# Shaping a nanobody interface on a HicB-like antitoxin

A surface that mixes aromatic rings, small nonpolar residues and carboxylates poses a chemical problem: a binder must cover the greasy parts without stranding polar groups away from water. The target here, a HicB-like antitoxin domain-containing protein from a toxin-antitoxin system, offers such a surface.

Target sequence: MKYLIEIFWSEEDEGYIAVVPDLPGCSAWGATPEEAIREIQDAAAAWVEACRKSGDSIPEPVTKTRNAA

Starting nanobody: EVQLVESGGGLVQPGGSLRLSCAASGFTLSKIRYIGWVRRAPGKGEELVARFDIKEGTTSYADSVKGRFTISADISKNTAYLQMNSLRVEDTAVYYCARVFRIGDTDLFAAHYWGQGTLVTVSS

Numbering is sequential along each chain and follows no antibody scheme. All structures, and every gain or loss in binding, come from computation and have not been checked by measurement. Each step mutates the working design, the best nanobody so far. The starting design has no reliably modelled position on the target.

## The CDR3 loop and its base

Step 1. The p.Arg99Thr/p.His112Gln variant is expected to bind more weakly than the starting design. Neither can be placed with confidence, so contacts cannot explain the difference. Both mutations are dropped.

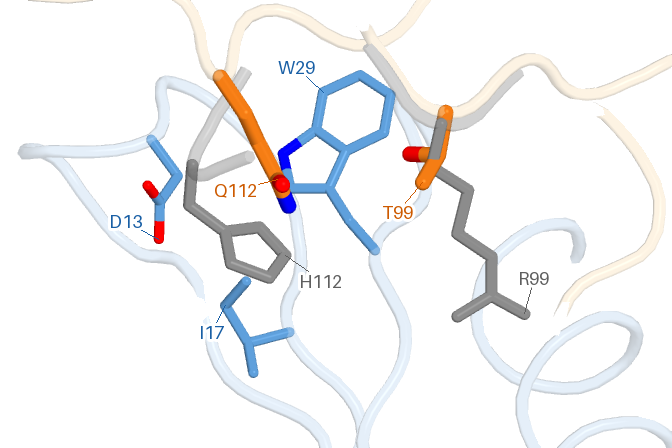
Close-up of p.Arg99Thr/p.His112Gln, with old side chains gray, new ones orange, and target Asp13, Ile17 and Trp29 blue. These views use one predicted model apiece and draw its polar contacts as dashes; the discussion ignores those that don't recur across predictions.

Step 2. The p.Ile103Leu/p.His112Phe variant shows reduced predicted binding. It reshapes one aliphatic side chain and replaces a polar ring with a nonpolar one, but again yields no dependable structure to interpret. The starting design stays.

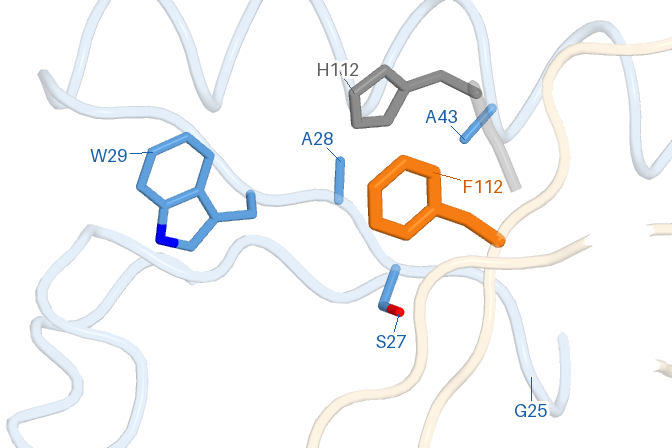
The p.His112Phe mutation near target Ser27, Ala28, Trp29 and Ala43.

Step 3. For p.Ala111Pro, the computed verdict is a greatly improved binder. The nanobody now takes a defined position, with its Pro111 nestled against target Cys26, Ala43, Ala46 and Trp47. Proline adds nonpolar surface and restricts the backbone, and either may help seat CDR3 on this hydrophobic patch. This becomes the working design.

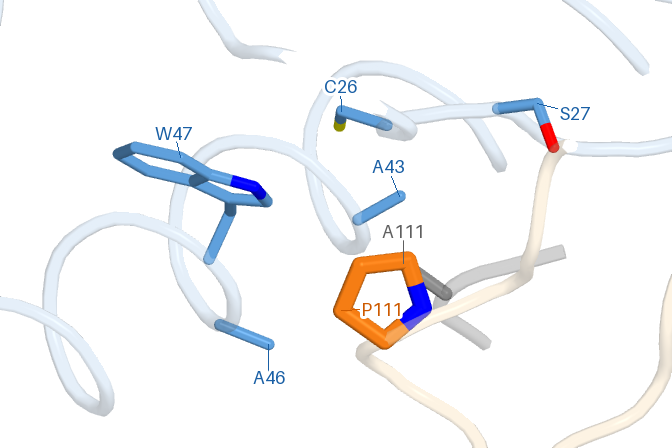
The p.Ala111Pro mutation among target Cys26, Ala43, Ala46 and Trp47.

## The middle of CDR3

Step 4. According to the prediction, p.Gly104Tyr binds worse than the working design. Neither glycine nor tyrosine holds a steady contact here, although binder Arg33 comes to rest against target Glu12. The ring may cost the loop flexibility without finding a partner. Gly104 stays.

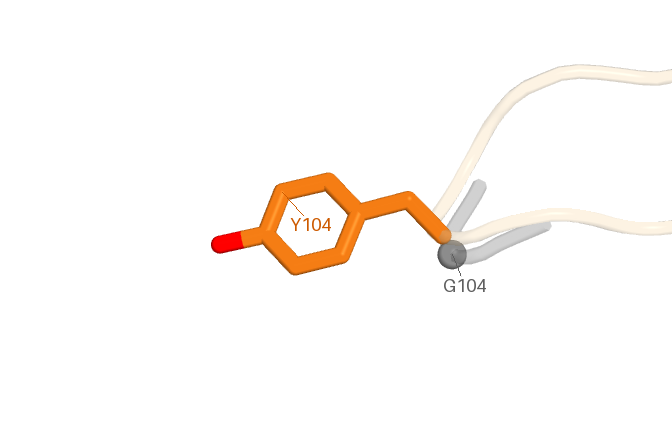
The p.Gly104Tyr mutation, with no target residue near enough to draw.

Step 5. In the model, p.Arg102His strongly disfavors complex formation. Binder Arg102 only grazes target Glu12, yet with histidine the nanobody loses its defined position. A shorter, mostly neutral side chain may suit this acidic loop poorly. The mutation is discarded.

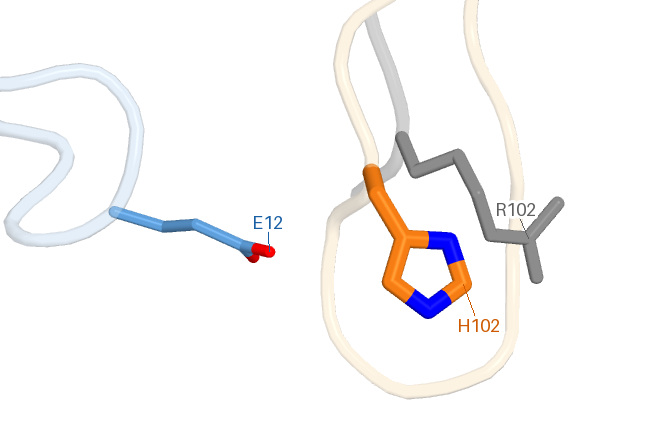
The p.Arg102His mutation beside target Glu12.

Step 6. The p.Arg102Lys variant is expected to bind far more weakly than the working design. Lysine keeps the positive charge but gives no reliable complex, so charge alone seems insufficient. Arginine's reach or its flat guanidinium group may matter, though its faint contact hardly explains so large an effect. Arg102 stays.

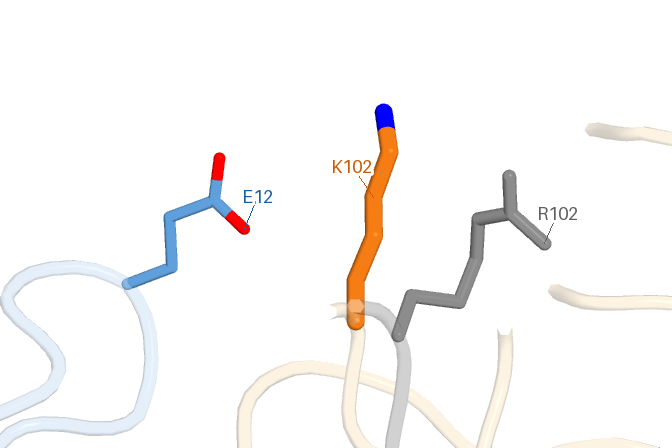
The p.Arg102Lys mutation beside target Glu12.

## The target's strands and neighboring helix

Step 7. The p.Ile103Met/p.Leu108His variant shows sharply reduced predicted binding. In the working design, Ile103 lies against target Phe8, and Leu108 covers target Val19, Gly25 and Ser27. The variant cannot be placed reliably and is dropped. Histidine may be too polar to replace leucine, but its effect cannot be separated from that of the more flexible methionine.

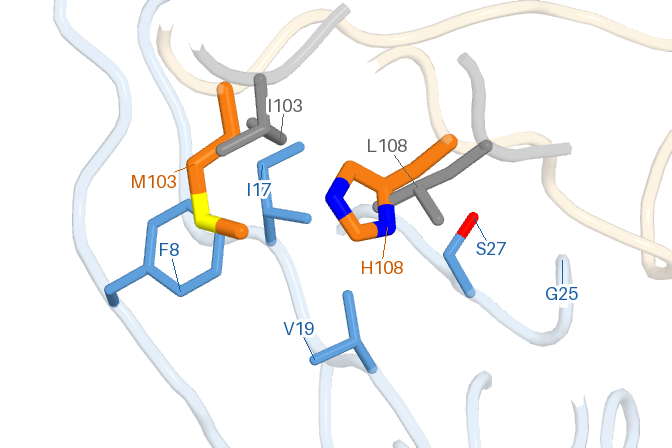
The p.Ile103Met/p.Leu108His pair with target Phe8, Ile17, Val19, Gly25 and Ser27.

Step 8. For p.Pro111Asn/p.Tyr113Arg, the computed verdict is a severely impaired binder. No trustworthy complex remains, and the pair is discarded. Binder Tyr113 has no lasting contact beforehand, so suspicion falls on polar asparagine replacing proline at the hydrophobic patch, although arginine may also contribute.

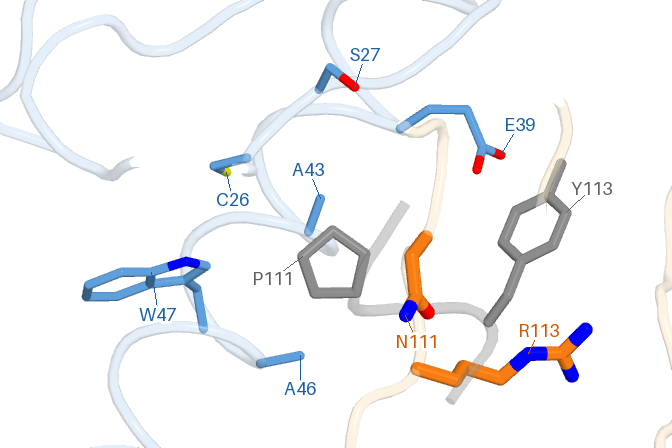
The p.Pro111Asn/p.Tyr113Arg pair with target Cys26, Glu39, Ala43, Ala46 and Trp47.

Step 9. According to the prediction, p.Pro111Gly binds far worse than the working design. Glycine has no side chain to lay against target Cys26 and the helix, and the nanobody's position becomes uncertain. Together with the original alanine, this suggests that the position needs more bulk, more backbone restraint, or both. Pro111 stays.

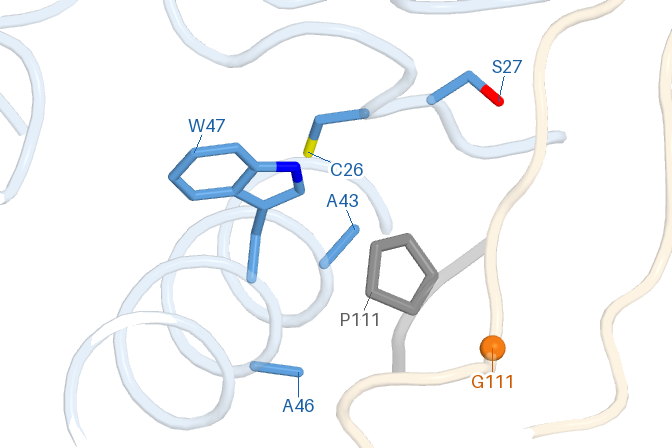
The p.Pro111Gly mutation among target Cys26, Ala43, Ala46 and Trp47.

Step 10. The p.Phe101Leu mutation is predicted to strongly disfavor complex formation. Binder Phe101 rests on target Ile17, Ala28 and Trp29, whereas leucine gives no dependable arrangement. Both are hydrophobic, so the ring's size and flat shape probably matter. Phe101 stays.

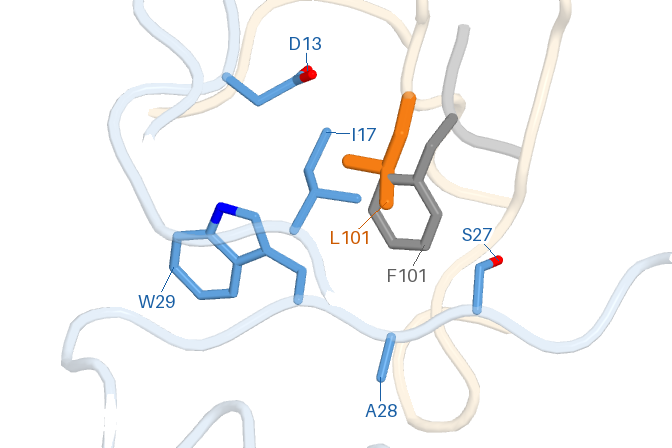
The p.Phe101Leu mutation near target Ile17, Ala28 and Trp29.

Step 11. The p.His112Ile variant is expected to bind far more weakly than the working design. Binder His112 touches target Ala28, Asp42 and Ala43 and hydrogen-bonds to Glu39. Isoleucine's side chain cannot make that bond, which may be why the variant finds no settled position. It is dropped.

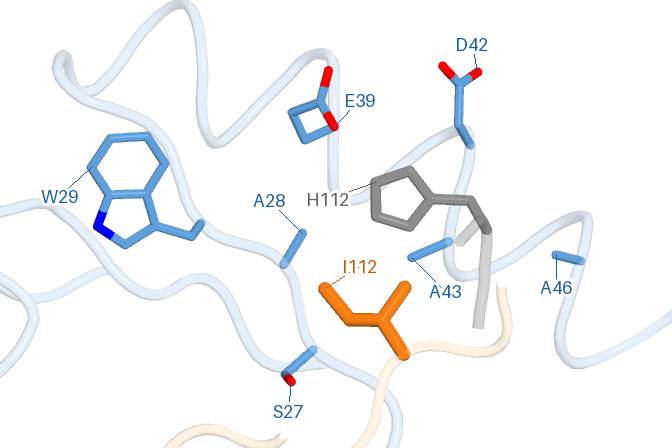
The p.His112Ile mutation near target Ala28, Glu39, Asp42 and Ala43.

Step 12. The p.Pro111Ile/p.His112Gln variant shows improved predicted binding and becomes the working design. Where proline lay on the hydrophobic patch, binder Ile111 forms backbone-to-backbone hydrogen bonds with target Gly25 and Ser27. Unlike proline, isoleucine has a backbone NH to donate, yet it remains bulky and fairly restrained. Binder Gln112 keeps the hydrogen bond to target Glu39, adds one to the backbone of Trp29, and lies along Ser27 and Ala28.

Contacts also shift elsewhere. Binder Arg99 gains a salt bridge with target Asp13, and binder Arg33 meets target Glu12. In the framework, Arg40 trades its bonds to target Ser54 and Asp56 for packing against Trp47, while binder Glu46 loses its own packing there. Pairing with the target's strand plausibly drives the gain, but neither mutation can be credited alone.

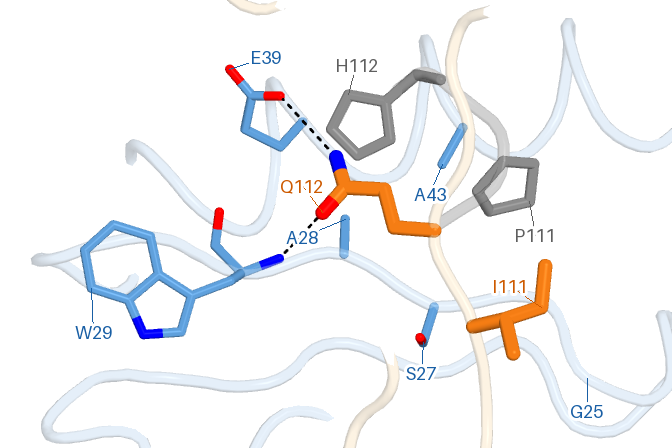
The p.Pro111Ile/p.His112Gln pair with target Gly25, Ser27, Ala28, Trp29 and Glu39.

Step 13. For p.Phe101Trp/p.Gln112Tyr, the computed verdict is a much poorer binder. Beforehand, binder Phe101 fits against target Asp13, Ile17, Ala28 and Trp29, and binder Gln112 bonds to target Trp29 and Glu39. Afterward, no reliable complex emerges. Either larger side chain could crowd the strand, and tyrosine may not reproduce glutamine's bonds. Neither is kept.

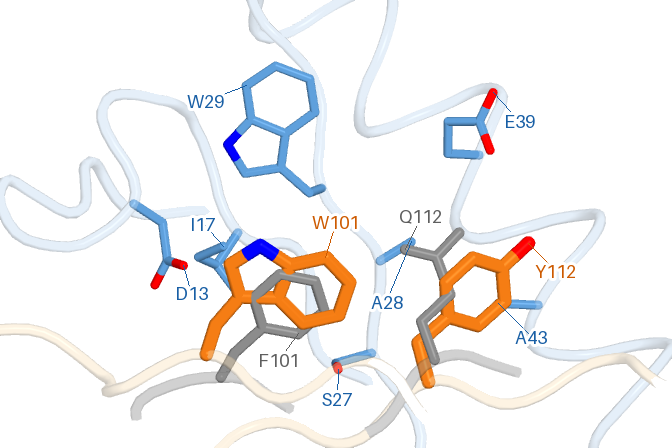
The p.Phe101Trp/p.Gln112Tyr pair with target Asp13, Ile17, Ala28, Trp29 and Glu39.

## The flanks at target Phe8 and Ala50

Step 14. According to the prediction, p.Gly104Tyr binds better than the working design, and it is carried forward. Binder Gly104 now brushes target Phe8, and tyrosine turns that into packing between aromatic residues. The same mutation found no partner in step 4, so the rearrangement in step 12 has probably brought Phe8 within reach.

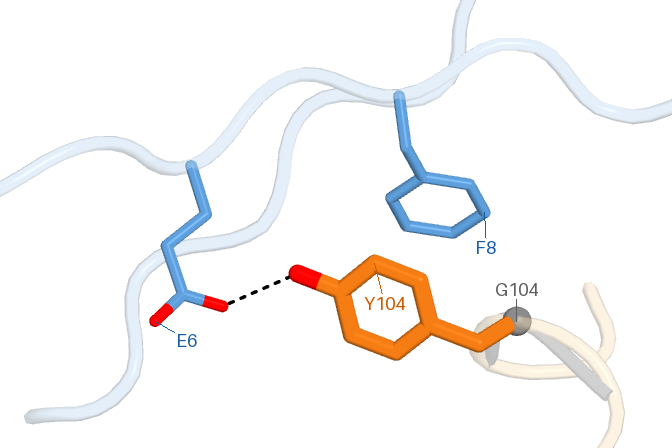
The p.Gly104Tyr mutation beside target Glu6 and Phe8.

Step 15. In the model, p.Ile111Pro/p.Tyr113Phe strongly disfavors complex formation. In the working design, Ile111 bonds to target Gly25 and Ser27, while Tyr113 now lies against target Ala46 and Ala50 and hydrogen-bonds to the Ala46 backbone. The variant lacks both the backbone NH and the hydroxyl, and either loss could explain why it cannot be placed. It is discarded.

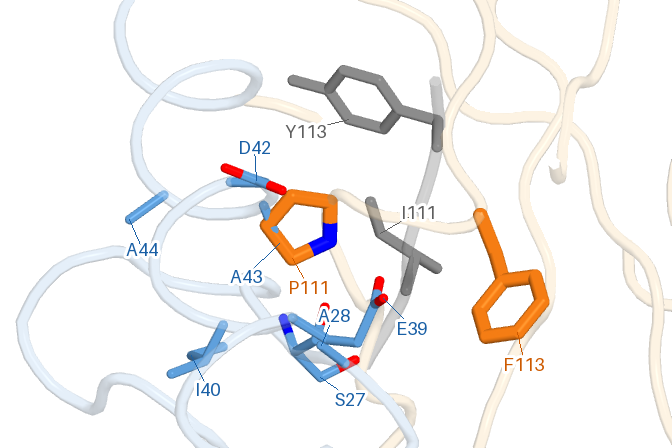
The p.Ile111Pro/p.Tyr113Phe pair with target Ser27, Ala28, Glu39 and Ala43.

Step 16. The p.Tyr113Thr variant is expected to bind far more weakly than the working design. Threonine keeps no steady hold on the target, and framework contacts disappear too: binder Arg40 with target Cys51, binder Tyr96 with target Ala50, and the backbone hydrogen bond from binder Gln116 to target Lys53. Threonine has a hydroxyl but presumably lacks the reach and flat surface to brace the nanobody against the helix. Tyr113 stays.

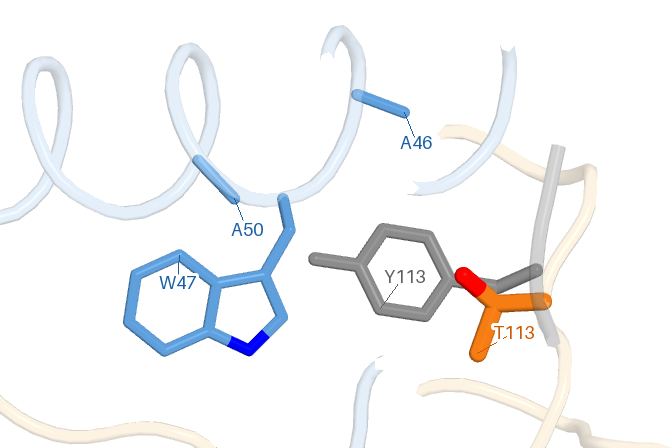
The p.Tyr113Thr mutation near target Ala46, Trp47 and Ala50.

## The whole interface

The best design comes from step 14 and carries p.Gly104Tyr/p.Ala111Ile/p.His112Gln relative to the start. It is predicted to bind far better than the starting nanobody, with a confidently modelled interface.

Final sequence: EVQLVESGGGLVQPGGSLRLSCAASGFTLSKIRYIGWVRRAPGKGEELVARFDIKEGTTSYADSVKGRFTISADISKNTAYLQMNSLRVEDTAVYYCARVFRIYDTDLFAIQYWGQGTLVTVSS

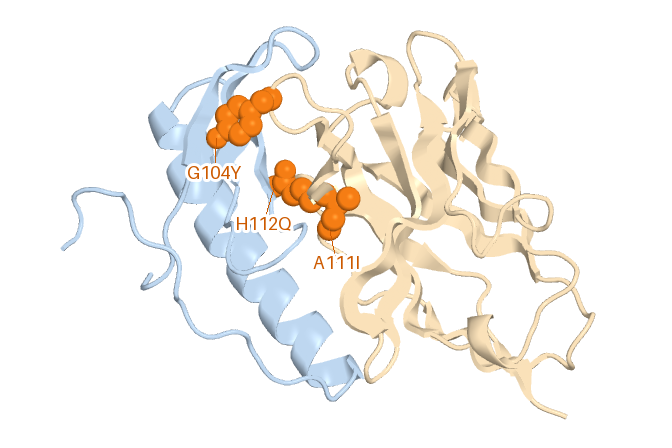
The final complex, with the target pale blue, the binder pale orange, and side chains that differ from the start as orange spheres.

The predictions favor a CDR3 that pairs with the target backbone from Gly25 to Trp29. That suggests a bulky nonpolar residue with a free backbone NH at binder position 111, together with a hydrogen-bonding side chain at 112 that reaches target Glu39, as in Ile111 and Gln112. Around them, aromatic binder residues are favored: Phe101 on target Ile17 and Trp29, Tyr113 on the helix alanines, and Tyr104 once it can reach target Phe8. In the final model, binder Arg33 and Arg102 form salt bridges with target Glu12, and binder Arg99 forms one with target Asp13.

The predictions disfavor alanine or glycine at binder position 111, isoleucine at 112, leucine at 101, threonine at 113, and histidine or even lysine at 102. They also argue for keeping Ile103 and Leu108 and avoiding larger rings at 101 and 112, though that evidence comes only from paired mutations.